User: The target is a head decoration protein from Acinetobacter: MVKSYVKKQVTSDWLAEELDGNHRPSRENVIIAVDQSLVDGQVVSYNSNKEIQAYSGAVSEVAAGIYTGKSVTTDSSNTANGVIVARIAKVVAENLVFKDGLTAGQEAAALDDLAKINITLVRLAYLA

The starting binder is a nanobody, numbered sequentially along its chain: QVQLQESGGGLVQPGGSLRLSCAASGRTDGIRYGSWFRQAPGKEREFVATATWRLGYTFYADSVQGRFTVSRDNAKNTVYLQMNSLKPEDTAVYYCAIVERISRSYLLYYWGQGTQVTVSS

A model of the two together, with the target as the first chain:
């Protein structure tokens, strides 16, 4: 008999390791751009206003981090405050969330961008 | 729902090889990775190997690195564990585990029933 369990994704499902410290050195306080819908584990980039948007895989777009926290939606008029993991962390790549429609190549490019800011892949040691 | 079929266990002599299979069927379009765990009598279940579905990254426990190879066949929705140079300490029940993303916010974890691998002369 197959045993199965449904679990709401939380940060610990994709964030395996980050720098310790009272100030959360791996994390960055950010402004989330208008017209966004982000969930815990969403790969993100900065737009031209230095606000966070869902990574879209556009030419020259650079993945800047991973959104952490409860789901957030912004309308066309208002930004929101948020937190991303922006440096020096180990993540379970397959639990990251990407915008619908990205190719495998676009996802791999985002992971390469994250590796350049020392966000690297690790194994999932345990299944919850 | 995903359904798992594990196979390939058995009795083998030290130095021998076995290949385990874990075939996923049913609703399979959200599978993110497949993993193997094992549990020897009197011990905690331990990680053996993982293959990620879309990009094909692999990860191994130190105790099996270089001897075991995990792979997946996305067309068959199957994860494999090729076990070479088997040792008596590899004796355990081997469990397939699959993680599926069922929505942006929700994961579904599946465990197989396990298959016995016994390495002895």
């Amino acid at each position: 008999m197959v045993k199965s369990y449904v679990k709401k994704q939380v940060t610990s499902d994709w964030l395996a390791e980050e720098l310790d410290g009272n100030h959360r050195p791996s994390r960055e306080n950010v402004i989330i751009a208008v017209d966004q819908s982000l969930v815990d584990g969403q790969v993100v980039s900065y737009n031209s206003n230095k606000e966070i948007q869902a990574y879209s895989g556009a030419v020259s777009e650079v993945a800047a981090g991973i959104y952490t926290g409860k789901s957030v939606t912004t309308d066309s008029s208002n930004t929101a405050n948020g937190v991303i993991v922006a440096r020096i962390a180990k993540v379970v790549a397959e639990n990251l969330v990407f915008k619908d429609g990205l190719t495998a190549g676009q996802e791999a490019a985002a992971l390469d961008d994250l590796a350049k800011i020392n966000i690297t892949l690790v194994r999932l040691a345990y299944l919850a | 729902q995903v359904q798992l079929q594990e196979s390939g266990g058995g009795l083998v002599q030290p130095g021998g090889s076995l290949r385990l299979s874990c075939a996923a069927s049913g609703r399979t379009d959200g599978i993110r990775y497949g993993s193997w765990f094992r549990q020897a009598p009197g011990k905690e279940r331990e990680f053996v190997a993982t293959a990620t579905w879309r990009l094909g990254y692999t990860f191994y426990a130190d105790s099996v690195q270089g001897r075991f190879t995990v792979s997946r066949d996305n067309a068959k929705n199957t994860v494999y564990l090729q076990m070479n140079s088997l040792k008596p300490e590899d004796t355990a029940v081997y469990y397939c585990a699959i993680v599926e993303r069922i929505s942006r916010s929700y994961l579904l974890y599946y465990w197989g029933q396990g298959t016995q691998v016994t390495v002895s002369s």

Where does it sit?

Reply: Its CDR3 runs alongside the target's N-terminal strand, from Lys3 to Gln9. CDR1, CDR2 and nearby framework face the target's Glu94, the helix around Glu107, and the tail from Leu121 onward. All structures and outcomes here come from computation, not experiment.

User: Hypothetically, would editing the binder's arginine 54 to asparagine and serine 105 to histidine make binding worse or better?

Reply: Far worse, by prediction. In the parent sequence, Arg54 in CDR2 forms a salt bridge with target Glu107, and Ser105 in CDR3 pairs backbones with target Gln9. Asparagine cannot supply that charge, but the mutant has no reliable pose, and neither edit can be blamed alone.

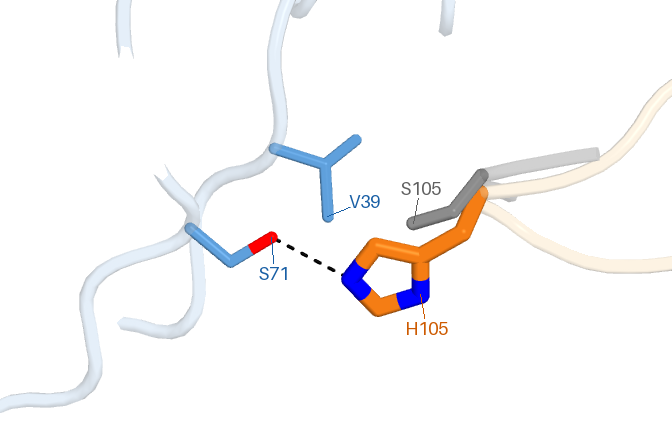
Serine 105 to histidine near target Val39 and Ser71, with the old side chain gray, the new one orange and target residues blue. Here and below, any dashes link polar atoms that lie close in one sampled model; the text follows the consensus of the predictions, so the two can differ.

User: Does arginine 101 to threonine make the association less stable?

Reply: Yes, much less stable in the model. Arg101 in CDR3 hydrogen-bonds to target Gln9 and the backbone of Asn95. Threonine is probably too short to span these segments, though the mutant's placement is uncertain.

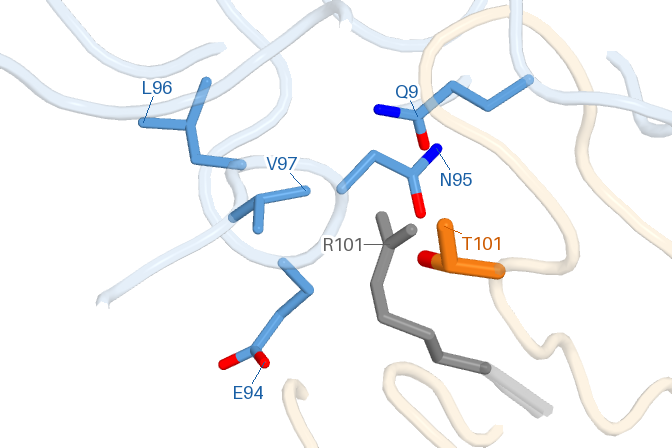
Arginine 101 to threonine, laid onto the parent's pose, with target Gln9 and Glu94 to Val97.

User: Does leucine 55 to isoleucine favour binding or disfavour it?

Reply: Neither, the predictions suggest. Leu55 in CDR2 rests against target Ala104 and Ala108, while isoleucine only grazes Glu94, Ala108 and Leu111. That packing seems to matter little, and the parent sequence stays.

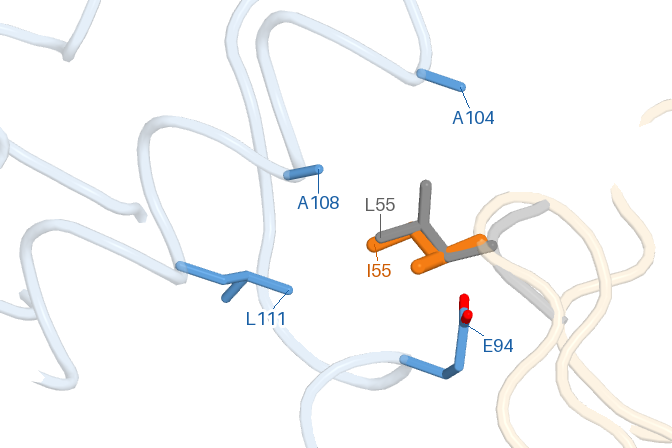
Leucine 55 to isoleucine, with target Glu94, Ala104, Ala108 and Leu111.

User: Would tyrosine 33 to aspartate, leucine 55 to phenylalanine and tyrosine 109 to tryptophan make binding worse or better?

Reply: Far worse, as computed, with no trustworthy pose. Tyr33 in CDR1 lies against target Glu94, Leu124 and Leu127, and Tyr109 in CDR3 against Lys7 and Leu127. Aspartate might repel Glu94, or the larger rings might crowd their sites, but the effects cannot be separated.

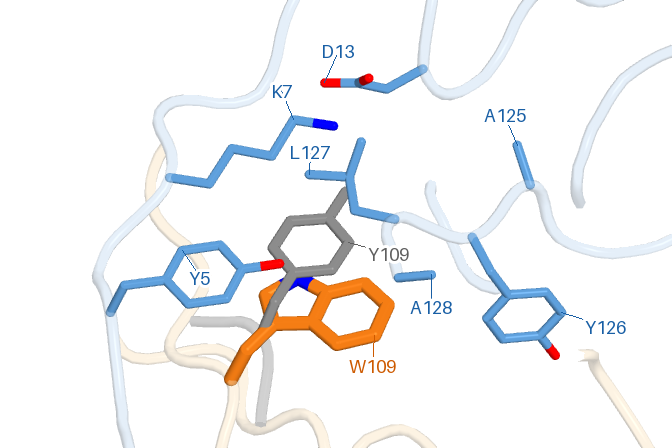
Tyrosine 109 to tryptophan, with target Tyr5, Lys7, Asp13 and Ala125 to Ala128.

User: Do aspartate 29 to glutamate and tyrosine 106 to glutamate make the association less stable?

Reply: Yes, it is predicted to be less stable. Asp29 in CDR1 has no lasting target contact, while Tyr106 in CDR3 covers target Val6, Lys7 and Lys8. Losing that ring may cost more than a charge near the lysines gains, but the edits come together and the pose is unresolved.

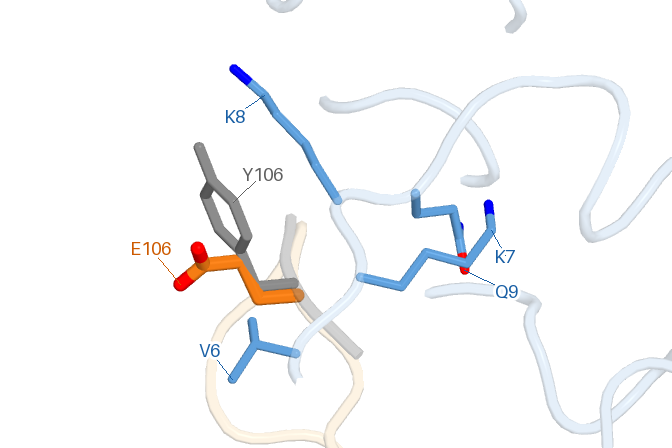
Tyrosine 106 to glutamate, with target Val6 to Gln9.

User: Do tyrosine 33 to lysine and threonine 50 to serine favour binding or disfavour it?

Reply: They favour it in the model, and this mutant becomes the parent sequence. Where tyrosine only packed, Lys33 forms a salt bridge with target Glu94 and hydrogen-bonds to the backbone of Ala128. The binder's position 50, in CDR2, merely shifts from brushing target Leu124 to brushing Arg123. The charge pairing is a plausible cause, though it is not isolated.

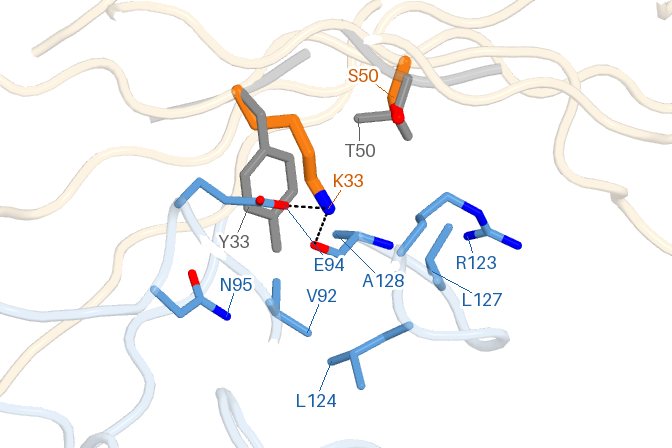
Tyrosine 33 to lysine and threonine 50 to serine, with target residues including Glu94, Arg123, Leu124 and Ala128.

User: Would arginine 54 to glutamate make binding worse or better?

Reply: Worse, by prediction. The salt bridge to target Glu107 and the hydrogen bond to the Leu102 backbone disappear, leaving a faint touch on Ala104. This acidic spot seems to prefer a long, positive partner, which also fits the earlier asparagine mutant.

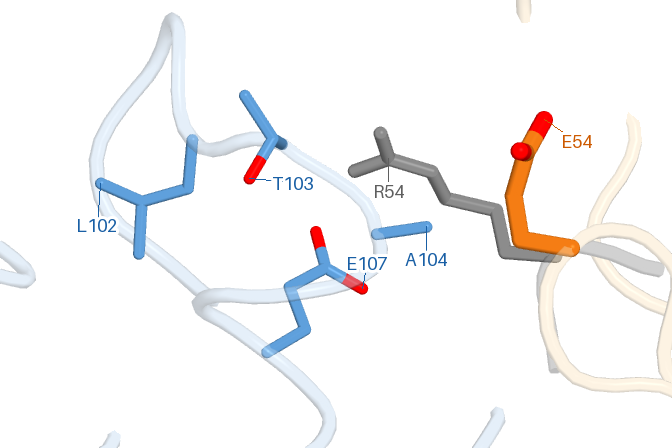
Arginine 54 to glutamate, with target Leu102, Thr103, Ala104 and Glu107.

User: Does arginine 104 to isoleucine make the association less stable?

Reply: Yes, the modelled association is far less stable. Arg104 in CDR3 hydrogen-bonds to target Ser37 and Gln42 and leans on Val39 and Val97. Isoleucine keeps only the Val39 contact, so hydrophobic packing apparently cannot replace the polar tip.

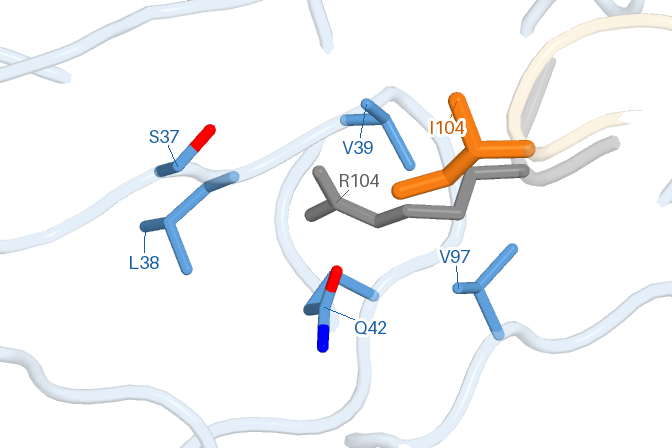
Arginine 104 to isoleucine, with target Ser37, Leu38, Val39, Gln42 and Val97.

User: Do arginine 101 to phenylalanine and serine 105 to threonine favour binding or disfavour it?

Reply: They are predicted to disfavour it strongly, and no dependable pose emerges. Phenylalanine cannot make arginine's hydrogen bonds to target Gln9 and Asn95. That fits the earlier loss at binder position 101, although branching at 105, where the backbones pair, could contribute.

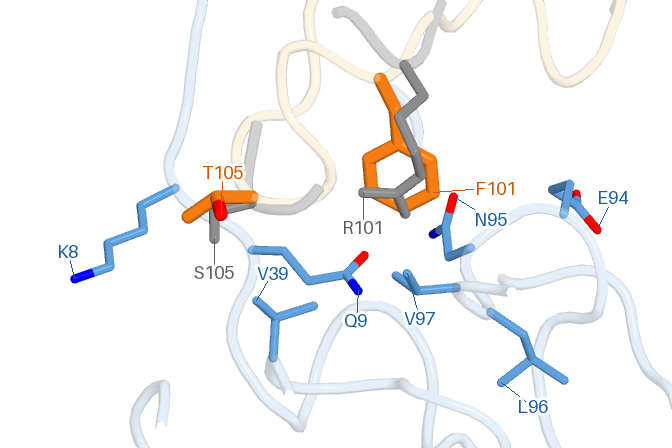
Arginine 101 to phenylalanine and serine 105 to threonine, with target residues including Lys8, Gln9, Val39 and Asn95.

User: Would tyrosine 57 to threonine and phenylalanine 59 to leucine make binding worse or better?

Reply: Neither, as computed, so the parent sequence stays. In CDR2, Thr57 gives up tyrosine's contact with target Leu121, and Leu59 keeps Arg123 but loses Val122. Other contacts come and go, and neither ring seems essential.

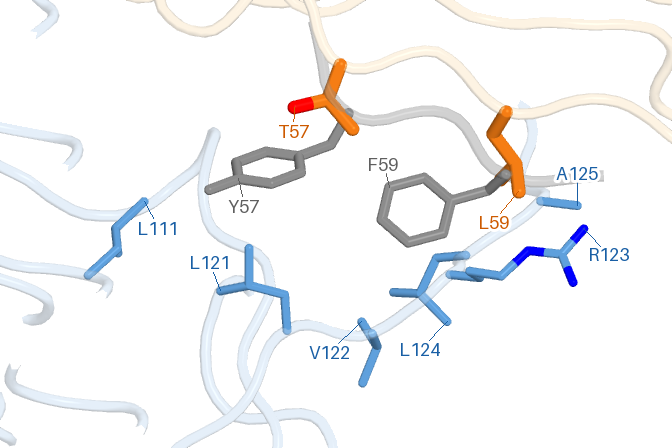
Tyrosine 57 to threonine and phenylalanine 59 to leucine, with target Leu111 and Leu121 to Ala125.

User: Does tyrosine 109 to aspartate make the association less stable?

Reply: Yes, much less stable by prediction, with the pose left in doubt. Binder Tyr109 pairs backbones with target Tyr5 and packs against Tyr5, Lys7 and Ala128. A small, charged side chain probably removes that cover and suits strand pairing poorly.

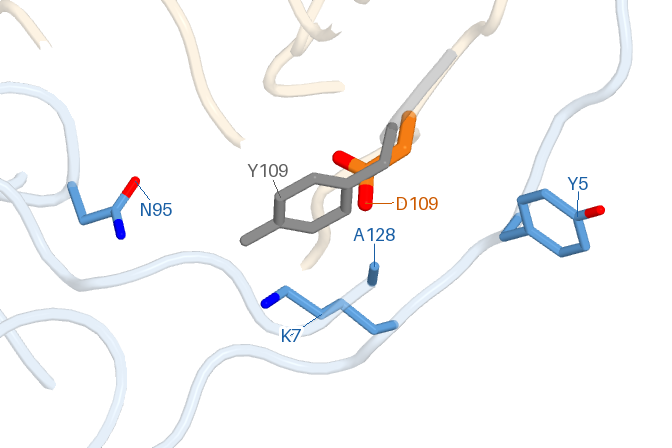
Tyrosine 109 to aspartate, with target Tyr5, Lys7, Asn95 and Ala128.

User: Does phenylalanine 59 to aspartate favour binding or disfavour it?

Reply: It favours predicted binding, and this mutant is the new parent sequence. Phenylalanine simply lay against target Val122 and Arg123. Aspartate forms a salt bridge with Arg123 and a hydrogen bond to the Leu124 backbone, while the backbone of binder Tyr60 also bonds to Arg123. Since leucine brought no gain in its mutant, complementary charge is the likely benefit.

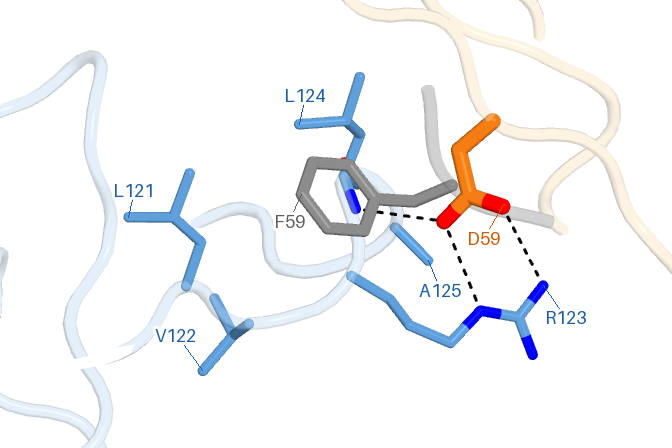
Phenylalanine 59 to aspartate, with target Leu121 to Ala125.

User: Would isoleucine 102 to asparagine and leucine 107 to isoleucine make binding worse or better?

Reply: Far worse in the model, which cannot place the mutant reliably. In CDR3, Ile102 sits against target Val6, and Leu107 pairs backbones with target Lys7. Lost hydrophobic contact or a disturbed loop shape could be responsible.

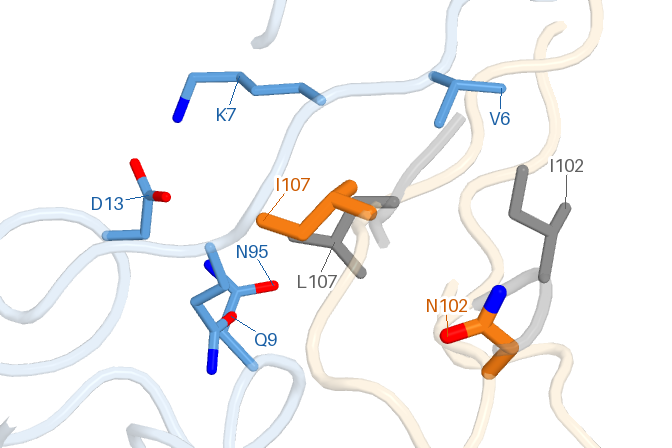
Isoleucine 102 to asparagine and leucine 107 to isoleucine, with target Val6, Lys7, Gln9, Asp13 and Asn95.

User: Does valine 99 to leucine make the association less stable?

Reply: Yes, the computed association is less stable. Val99 in CDR3 skims target Asn95, and leucine skims Glu94 too, which explains little. Farther off, binder Asp59 and Tyr60 lose their bonds to target Arg123, so the extra bulk may shift this parent's fit.

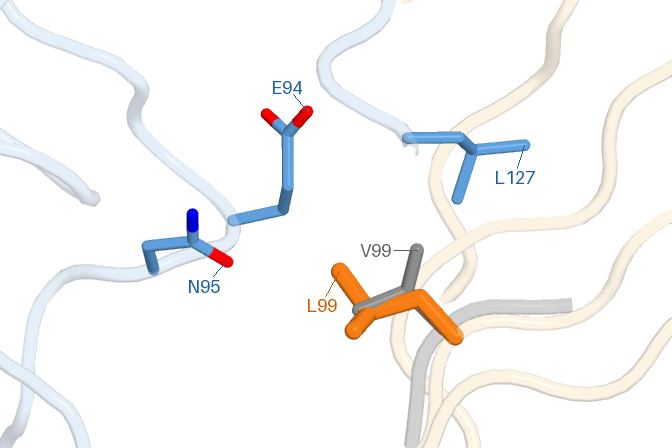
Valine 99 to leucine, with target Glu94, Asn95 and Leu127.

User: Do tyrosine 57 to arginine and tyrosine 110 to threonine favour binding or disfavour it?

Reply: They favour it, by prediction, and both enter the parent sequence. Arg57 keeps the contact with target Leu121, adds Leu124, hydrogen-bonds to the Val122 backbone and forms a salt bridge with Glu94, which binder Lys33 relinquishes. In CDR3, Thr110 trades packing on target Val2 and Ser4 for a hydrogen bond to Ser4. Either edit could supply the gain.

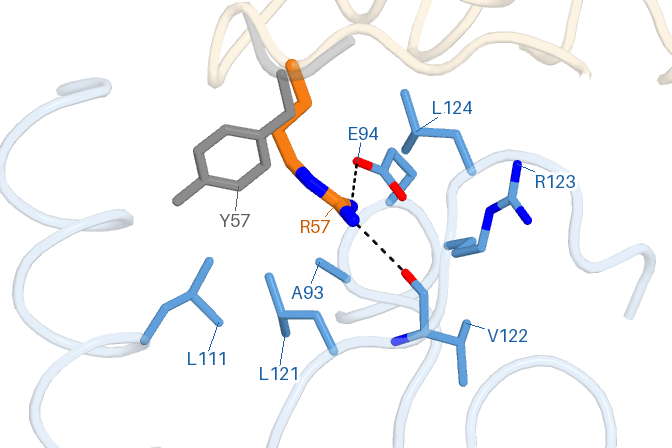
Tyrosine 57 to arginine, with target Ala93, Glu94, Leu111 and Leu121 to Leu124.

User: Would threonine 52 to serine, leucine 55 to tyrosine and valine 99 to leucine make binding worse or better?

Reply: Better, as modelled, and all three join the parent sequence. Ser52 in CDR2 hydrogen-bonds to target Glu94, where threonine was only packing. Tyr55 keeps target Leu111, leaves Ala108, reaches Ala93 and hydrogen-bonds to Glu107, something neither leucine, isoleucine nor phenylalanine side chains can do. Leu99 still hardly meets the target. It hurt alone in an earlier parent, so the CDR2 edits may outweigh it, or its setting may have changed.

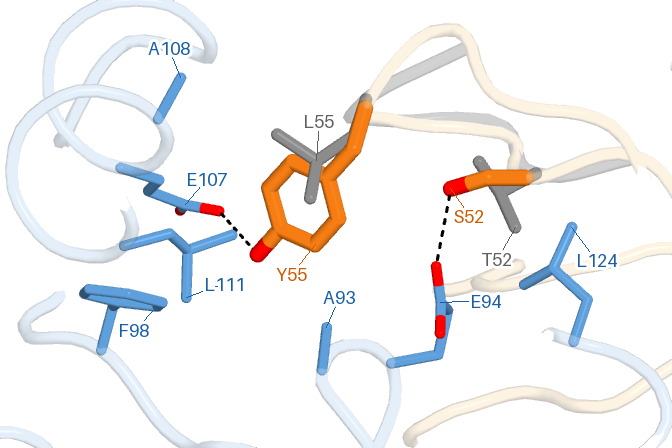
Threonine 52 to serine and leucine 55 to tyrosine, with target residues including Ala93, Glu94, Glu107, Leu111 and Leu124.

User: Do arginine 32 to tryptophan, arginine 104 to isoleucine and tyrosine 109 to isoleucine make the association less stable?

Reply: Yes, far less stable by prediction. Trp32 in CDR1 loses arginine's hold on target Glu94, and Ile104 again lacks the bonds to Ser37 and Gln42. Ile109 preserves backbone pairing with target Tyr5 but not the packing on Tyr5 and Lys7. The edit at 104 was very costly alone, so the others' shares are unclear.

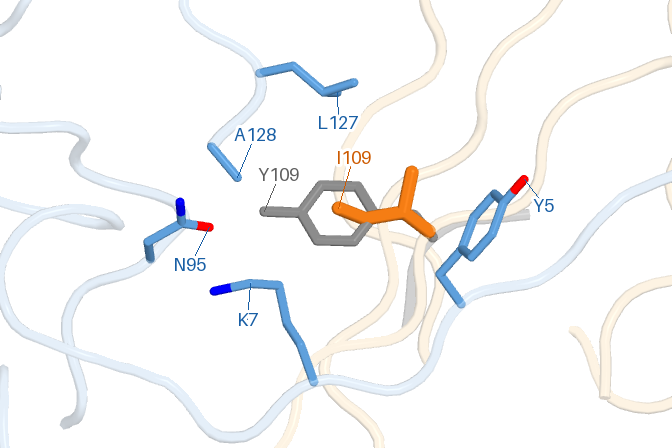
Tyrosine 109 to isoleucine, with target Tyr5, Lys7, Asn95, Leu127 and Ala128.

User: Which design comes out best, and what does this target want?

Reply: The best is the current parent sequence: QVQLQESGGGLVQPGGSLRLSCAASGRTDGIRKGSWFRQAPGKEREFVASASWRYGRTDYADSVQGRFTVSRDNAKNTVYLQMNSLKPEDTAVYYCAILERISRSYLLYTWGQGTQVTVSS

It carries Lys33, Ser50, Ser52, Tyr55, Arg57, Asp59, Leu99 and Thr110. Its interface is confidently modelled, and its predicted binding is far better than the starting design's.

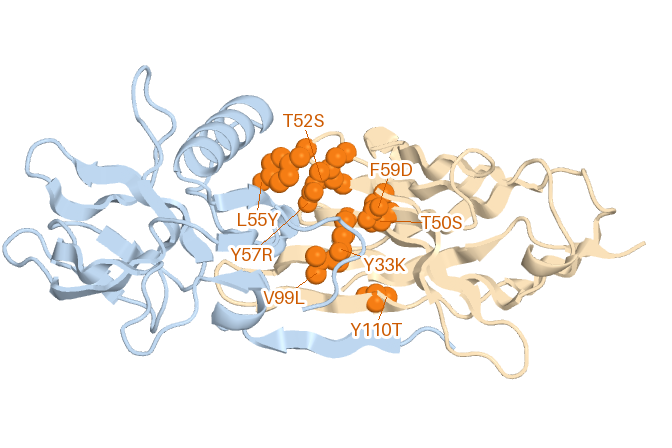
The final complex, with the target pale blue, the binder pale orange and side chains that differ from the start as orange spheres.

The predictions favour a CDR3 that pairs backbones with the target's N-terminal strand, with tyrosines at binder positions 106 and 109 covering it. They favour arginines at 101 and 104, whose long side chains donate hydrogen bonds to target Gln9 and Asn95, and to Ser37 and Gln42.

In CDR2 they favour matched charges: Arg54 for target Glu107 and Asp59 for target Arg123. With support only from combined edits, they also favour positive or hydroxyl-bearing side chains around target Glu94 and Glu107, as at binder positions 33, 52, 55 and 57.

They argue against shortening the arginines at 54, 101 and 104 or making them hydrophobic, and against placing an acid at 54 or 109, and possibly at 33 or 106.